A single tryptophan marks one end of this binding site, which otherwise runs along several strands and loops of a putative xylosidase from Streptomyces azureus. The binder is a 73-residue minibinder. Nothing here has been tested at the bench: every structure and every effect on binding is a model's prediction.

Target sequence: MPEGVIVDHALSETGEPSGLFTRVGGDQWEADFVVDPGEGAFTALRLDGGHCYRLHVAVSEVTAVARIGQVRSVLGSRPLPDSPITLRVRSTEPTWHGPDDIELGIGYGAGTDVLARLDGRYLSTEVAGGFTGRLVGMWTDSREVLVRRVRFAERRV

Starting binder: EWREYTLDLSDEELEEYLRAGNVVAVAFDGDDGEPYYFPKDPDLSREEAIERAARAFADDPVFFLYGPRRLRA

The two are predicted to dock like this:
């Protein structure tokens, strides 16, 4: 019997949604969220509400979306695979002047079906500000998501 | 060197702390994580509570869980 935690849309007394996440400060890490998603579930690398890269689950597809202040761009989509699905966010060495490159994809064992790759500089305090730094995690806009497993990997010096 | 961490999401005690409104932090020493529970403080925002927990474990990977949750059997 698979077990895990449910992330739901319920707001706290202060109006904050539930979530499961970790703080990331460097490059060369990978986060996997193995989930039974409902519509509205998403994994994201987030600096704040207006600055995030996310994998969003819709009715029949997973969509990679970037939000950079007022700019919102849909970067790619795939048909929604059978549950459970692995939603993967990966940070790699930068190929440009940013702090890292960010991949958003669906994991298949060791392999990744990459929906999008973006410069991580747009999720930096230079662009957005904020106290908490960058968070990678699992949230939902509406329906509950069962998070079965979380795997995090990082390169340590 | 790459290090991998896996969260133990089957712990029913974890659920009890989440229902009480705590920020639950799971800090890793090696491959295994131990949960730490930061009591709800009505004078702190969510961001402030997360920052406080993050300072306690500045050198370790830490996962935060916040808000109501249910375990499925």
């Amino acid at each position: 019997m698979p077990e895990g935690v449910i992330v739901d849309h319920a707001l706290s007394e202060t109006g904050e949604p539930s979530g499961l996440f970790t703080r990331v400060g460097g490059d060369q890490w990978e986060a996997d969220f193995v989930v039974d998603p409902g519509e509205g579930a998403f994994t994201a690398l987030r600096l704040d509400g207006g600055h995030c890269y996310r994998l969003h689950v819709a009715v029949s597809e997973v969509t990679a979306v970037a939000r950079i202040g007022q700019v919102r761009s849909v970067l790619g989509s795939r048909p929604l695979p059978d549950s459970p699905i692995t939603l993967r966010v990966r940070s790699t060495e930068p190929t440009w002047h940013g702090p890292d490159d960010i991949e958003l994809g669906i994991g298949y064992g060791a392999g990744t079906d990459v929906l999008a790759r973006l410069d991580g500089r747009y999720l930096s305090t230079e662009v957005a500000g904020g106290f908490t730094g960058r968070l990678v995690g699992m949230w939902t806009d509406s329906r509950e998501v069962l998070v079965r497993r979380v795997r995090f990997a990082e390169r340590r010096v | 060197e790459w290090r991998e961490y896996t969260l133990d999401l089957s712990d029913e005690e974890l659920e009890e702390y989440l229902r009480a409104g705590n920020v639950v932090a799971v800090a890793f020493d090696g491959d295994d994580g131990e949960p730490y529970y930061f009591p709800k403080d009505p004078d702190l925002s969510r961001e402030e509570a997360i920052e406080r927990a993050a300072r306690a474990f500045a050198d370790d990977p830490v996962f935060f869980l916040y808000g109501p949750r249910r375990l499925r059997a």

Each trial mutates the incumbent, meaning the best design so far. Residues belong to the binder unless marked as the target's.

Problem 1. What happens to predicted binding with E1D/Y5G/D59N/R69K?

Solution. It gets much weaker, and no reliable pose emerges. Before, Y5 in the first strand pairs backbones with target F152 and rests against target F152 and E154. The backbones of E1 and D59 bond to target R156, while R69 is peripheral. Glycine favors strands poorly and may loosen the pairing, though the trial cannot single it out.

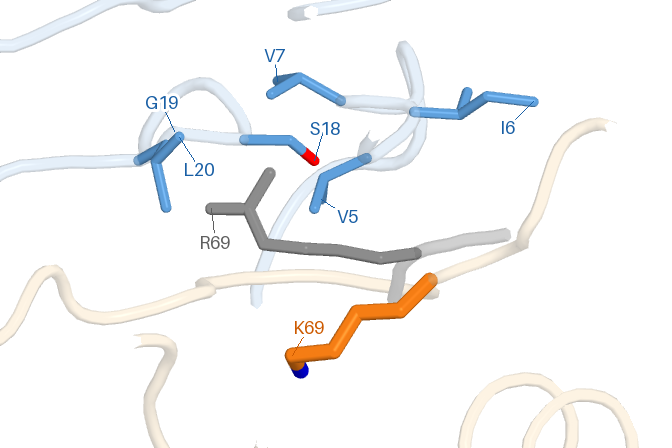
R69K near target V5, I6 and G19, with the old side chain gray, the new one orange and the target blue. The close-ups each come from a single predicted structure, whose polar contacts are dashed; the description keeps to bonds found in a majority of the models.

Problem 2. Is E1G/I50M/P61R/L71Y predicted to harm or help the complex?

Solution. It helps, and this design becomes the incumbent. In the fourth strand, R61 keeps proline's contact with target F152, adds hydrogen bonds to target T22 and the R23 backbone, and forms a salt bridge with target E154. M50 in the second helix reaches beyond target F21 to R23 and L135. Y71 extends a loop contact from target V5 to P2 and G4, and G1 keeps its backbone bond. Any of the added contacts could contribute.

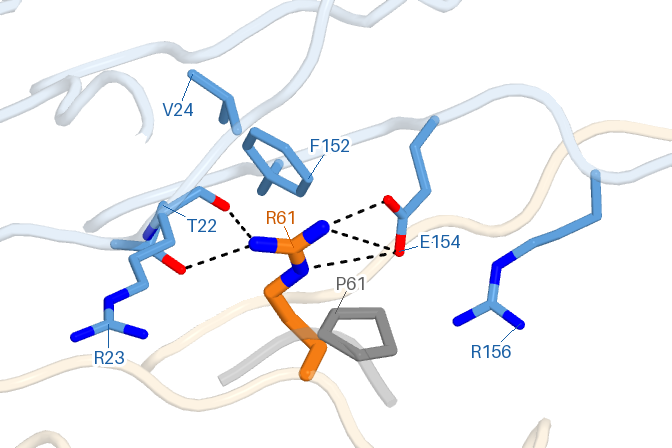
P61R among target T22, R23, F152 and E154.

Problem 3. Is L65D/R70K a predicted upgrade over the incumbent?

Solution. No, it is a large downgrade. L65 in the fourth strand lies against target L20, which aspartate hardly reaches. K70 gains a salt bridge with target D8 but loses the backbone pairing with target I6. Placing a charge beside a hydrophobic side chain is a plausible cost.

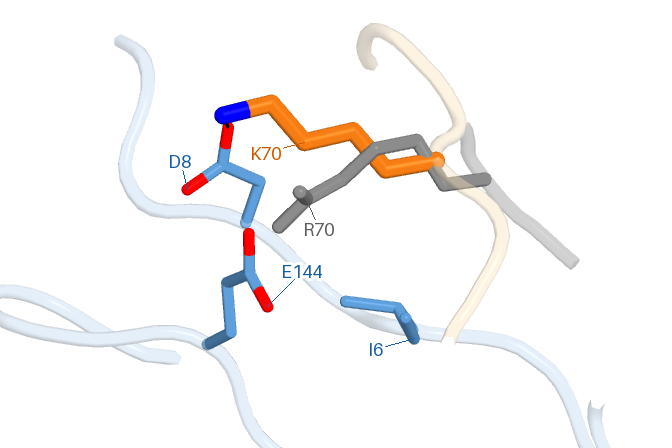
R70K with target I6, D8 and E144.

Problem 4. How does modelled binding respond to L14N/E51M?

Solution. It gets weaker. L14 in the first helix only grazes target V5, and asparagine makes no lasting contact. M51 trades glutamate's faint contact with target R23 for packing against target F131. These small changes do not clearly explain the loss.

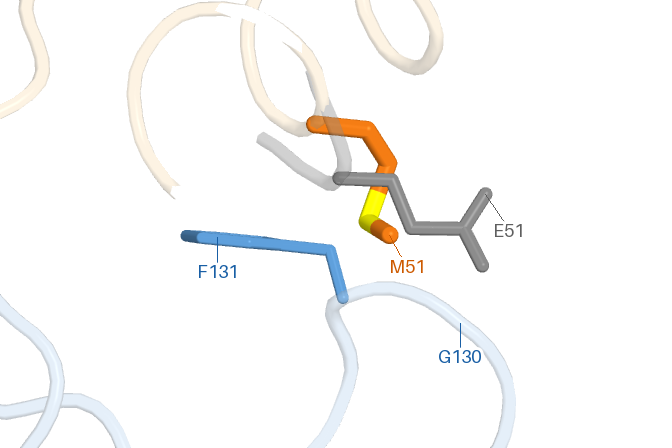
E51M beside target G130 and F131.

Problem 5. Is Y5H/R69S harmful or helpful to the modelled complex?

Solution. Neither; it is roughly neutral, and the incumbent stays. H5 keeps the backbone pairing with target F152 but gives up tyrosine's packing and its hydrogen bonds to target E154 and R156. S69 loses a bond to the target G19 backbone. Those contacts appear dispensable, although a new salt bridge between R46 and target E16 may compensate.

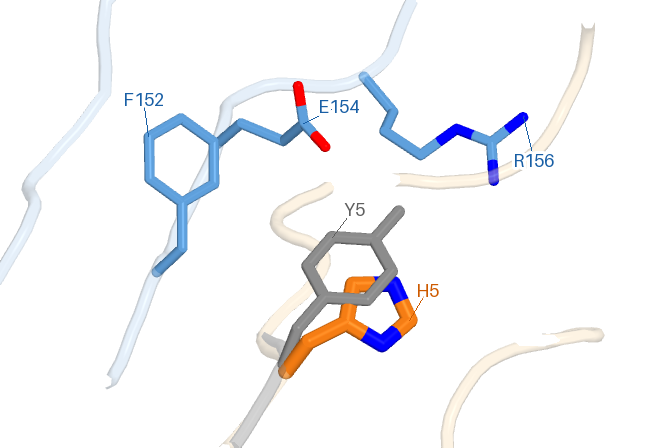
Y5H with target F152, E154 and R156.

Problem 6. Does L9Y/S10Y/L65Q/R69E improve on the incumbent's predicted binding?

Solution. No, it falls far behind. L9, in the loop after the first strand, nestles among target V5, L20, V147, R148 and R149 and pairs backbones with target R148. Tyrosine loses nearly all of this, suggesting a poor fit. Y10 shifts from target P2 to E3, Q65 still meets target L20, and E69 loses the bond to target G19.

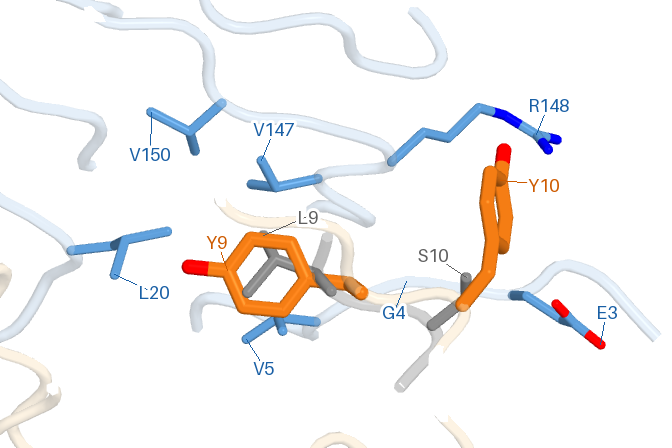
L9Y/S10Y near target E3, V5, L20 and V147.

Problem 7. What is expected of binding with A54E/Y66F?

Solution. It improves greatly, giving a new incumbent. Alanine in the second helix scarcely reaches target R23, whereas E54 lies against it and forms a salt bridge. E47 now bridges to the same arginine. F66 keeps its contacts with target G19 and F21 but releases target S12 and E16, and R46 gains a salt bridge with that glutamate. Better charge pairing is a likely reason, though neither mutation is tested alone.

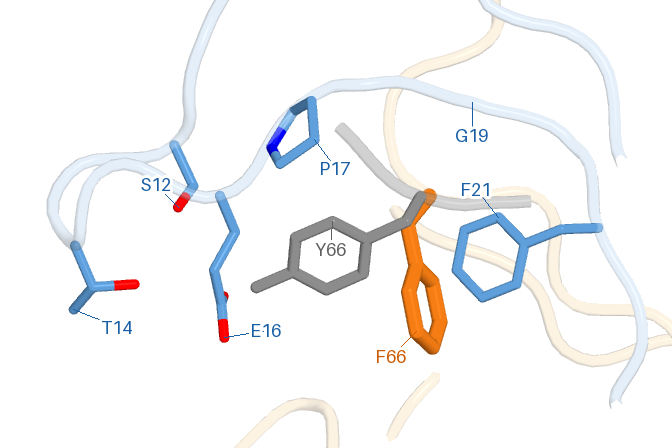
Y66F with target S12, E16, G19 and F21.

Problem 8. Does Y5L/F63K hurt or help the predicted complex?

Solution. It hurts badly. F63 in the fourth strand covers target T22, V150 and F152. Lysine keeps only the last of these packing contacts, and its new salt bridge with target E154 evidently does not make up the deficit. L5 retains just the backbone pairing. Since H5 does the same at little apparent cost, suspicion falls more on F63K.

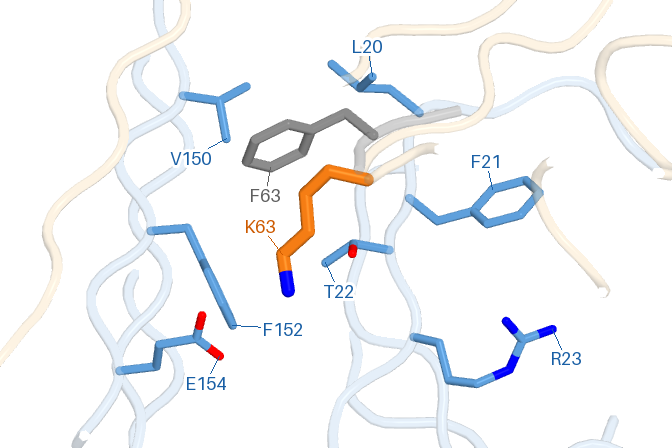
F63K with target T22, V150, F152 and E154.

Problem 9. Is W2E/L18V an upgrade for computed binding?

Solution. No, it is a steep downgrade, and the pose shifts. W2 spreads its broad ring across target Q28, W29, A153, E154 and R155, while glutamate holds none of them. V18 in the first helix also loses leucine's contact with target V5. The tryptophan probably anchors this end of the strand.

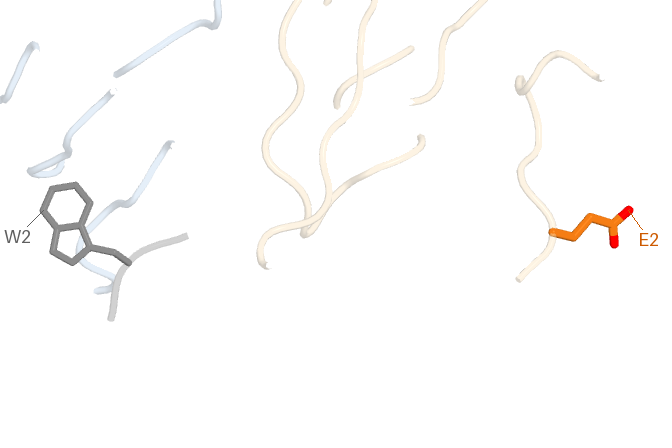
W2E, with the old binder laid onto the new pose.

Problem 10. Where does W2N/Y5A take predicted binding?

Solution. It gets much weaker. Neither new residue keeps a stable contact, so the patch around target W29 is vacated and even the backbone pairing with target F152 disappears. With both rings gone, the start of the strand seems to come loose.

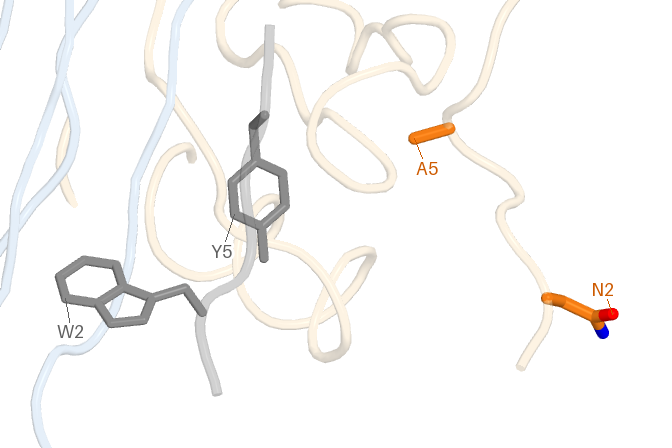
W2N/Y5A, with the old binder overlaid on the new pose.

Problem 11. Is W2Y/L7F/L9F/L65Y expected to be harmful or helpful?

Solution. It is very harmful. Y2 reaches target E154 and R155 but misses target Q28, W29 and A153. F7 keeps the backbone pairing with target V150. F9 loses the one with target R148 while keeping leucine's packing, and Y65 adds contacts with target V5 and I6. The smaller ring at position 2 or crowding by the others could be responsible.

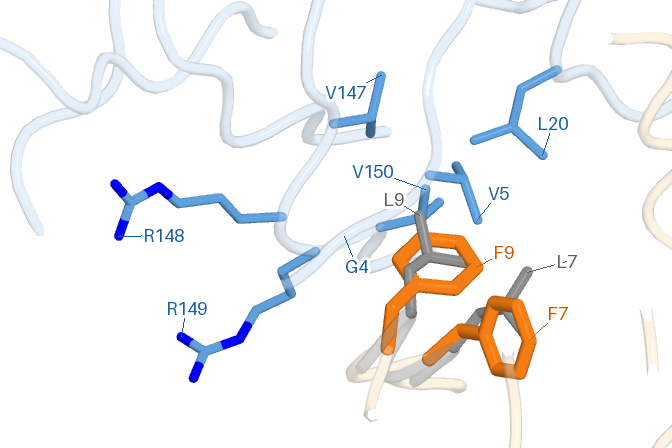
L9F/L7F among target V5, L20, R148 and V150.

Problem 12. Is E54D/V62S/F66L/R70H predicted to beat the incumbent?

Solution. No, it is far worse. The shorter D54 keeps the salt bridge with target R23 but no longer lies against it. S62 and L66 preserve their predecessors' contacts with target T22, G19 and F21, and H70 loses only a glancing touch. The contacts explain little of so large a drop.

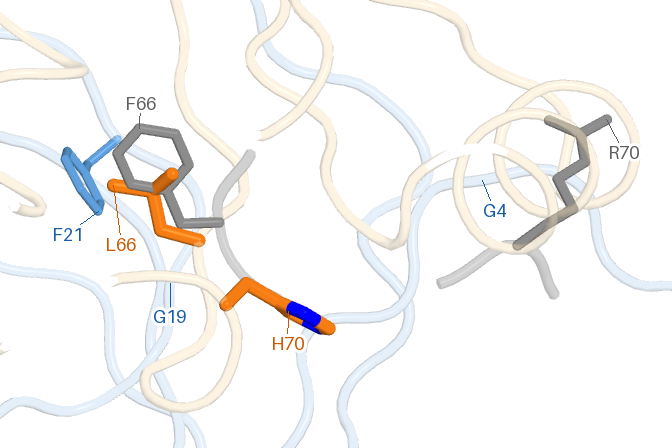
F66L/R70H near target G4, G19 and F21.

Problem 13. What becomes of modelled binding with L9I/R46E/F66Y/A73E?

Solution. It weakens sharply. Isoleucine, branched close to the backbone, loses most of the L9 contacts. E46 in the second helix gives up arginine's salt bridge with target E16 and its bond to the target P17 backbone, as expected of an acid facing an acid. Y66 matches phenylalanine's contacts, and position 73 stays unengaged. Positions 9 and 46 are the likelier causes.

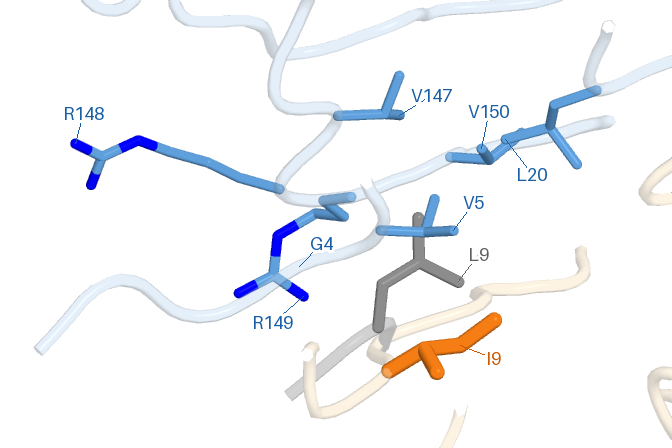
L9I among target V5, L20, V147 and R148.

Problem 14. Would L7R/R46K harm or help, as computed?

Solution. It does great harm. R7 still pairs backbones with target V150, but brings charge to a hydrophobic neighborhood. K46 keeps the salt bridge with target E16 and touches target F21, yet loses the bond to target P17. Either change might matter, and retaining the salt bridge is not enough.

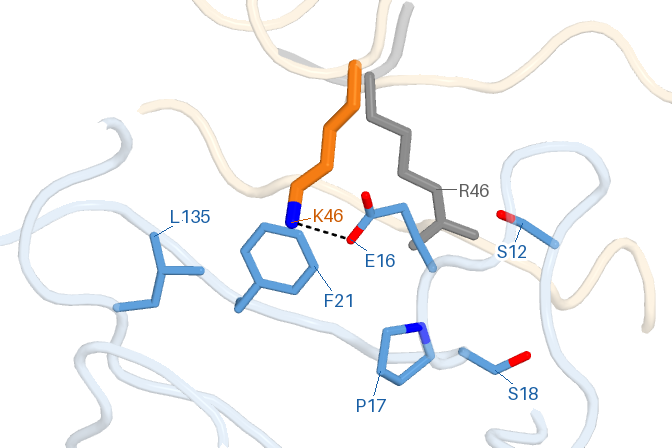
R46K with target E16, P17 and F21.

Problem 15. Does R46E/M50N/F64L/A73L count as a predicted upgrade?

Solution. No, it is a major downgrade. E46 leaves target E16 and bonds to target T14, close to the like charge of target E13. N50 loses methionine's contact with target F21, although L64 keeps its own. L73 picks up target M1 and P2. With E47 also losing its bridge to target R23, the second helix appears less well seated.

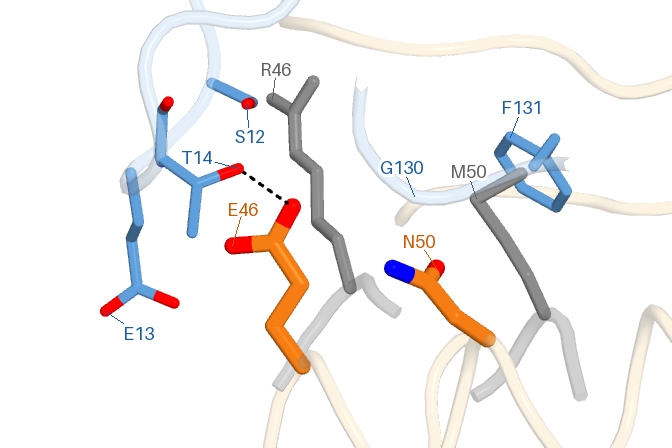
R46E/M50N near target E13, T14 and F131, with the old binder laid onto the new pose.

Problem 16. What happens to expected binding with E4D/L7V/L14Q/R61I?

Solution. It gets much weaker. I61 still rests on target T22 and F152, but cannot supply arginine's hydrogen bonds or its salt bridge with target E154. D4 keeps the bridge to target R151, V7 keeps its backbone pairing, and Q14 loses a marginal contact. The missing polar network at position 61 is the most visible explanation, though not an isolated one.

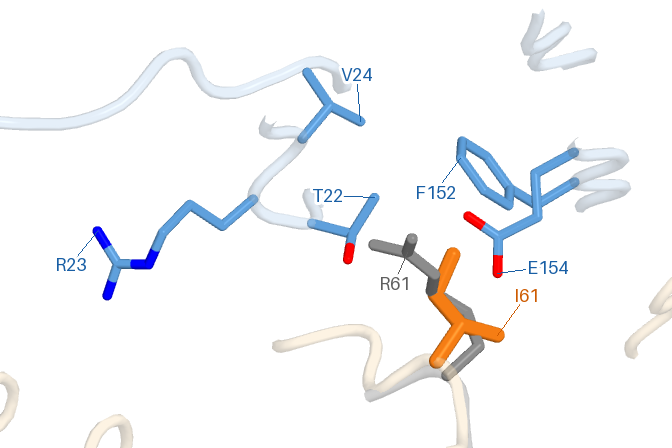
R61I with target T22, R23, F152 and E154.

Problem 17. Is V62N/P68T predicted to be harmful or helpful?

Solution. It is harmful. N62 keeps the backbone bond to target T22, and T68 meets target V5 and V7 where proline only brushed target I6. Neighboring residues gain bonds to target D8, while E47 loses its bridge to target R23. The contacts give no clear answer, but asparagine may suit the strand less well than valine.

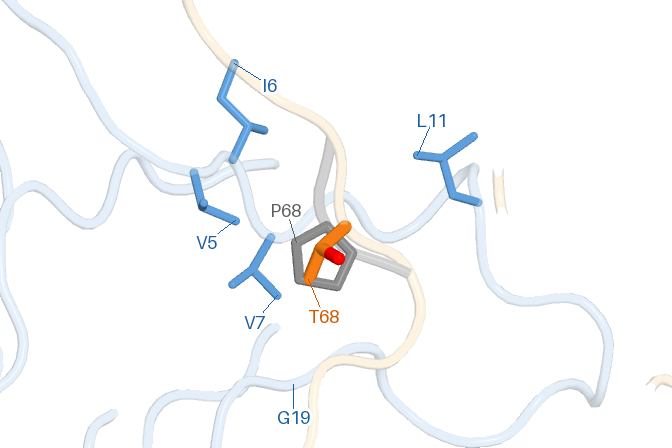
P68T near target V5, I6 and V7.

The best design comes from trial 7 and carries E1G/I50M/A54E/P61R/Y66F/L71Y. Its predicted binding is far better than the starting binder's, and its interface is modelled with confidence.

Final binder: GWREYTLDLSDEELEEYLRAGNVVAVAFDGDDGEPYYFPKDPDLSREEAMERAERAFADDRVFFLFGPRRYRA

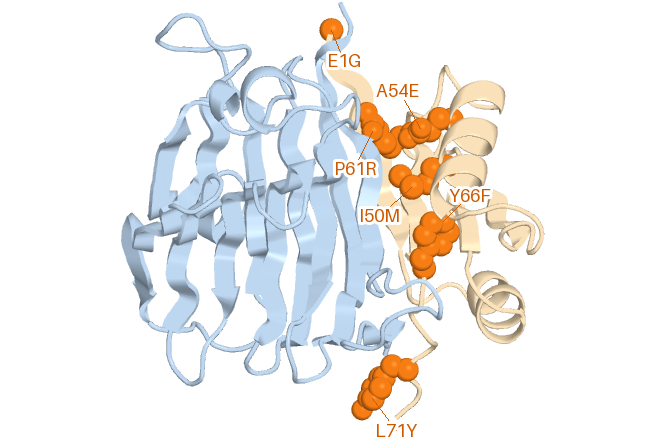
The whole final complex, with the target pale blue, the binder pale orange and the side chains that differ from the start as orange spheres.

The predictions favor a binder that pairs backbones with two target strands, one running from R148 to R156 and the other from G19 to T22. Over that framework they favor tryptophan at position 2 against target W29, and leucine at 9 among target V5, L20 and V147. Hydrophobic F63 and L65 cover target V150, F152 and L20, while M50, F64 and F66 gather around target F21. The preferred charges complement their neighbors: arginine at 46 for target E16, arginine at 61 for target E154, and glutamates at 47 and 54 for target R23.

Positions 5 and 69 appear to tolerate histidine and serine. Since every trial combines mutations, the warnings are inferences. The predictions argue against replacing W2 or L9, putting polar or charged residues on the hydrophobic patches, placing an acid at 46, and introducing poor strand formers into the paired strands.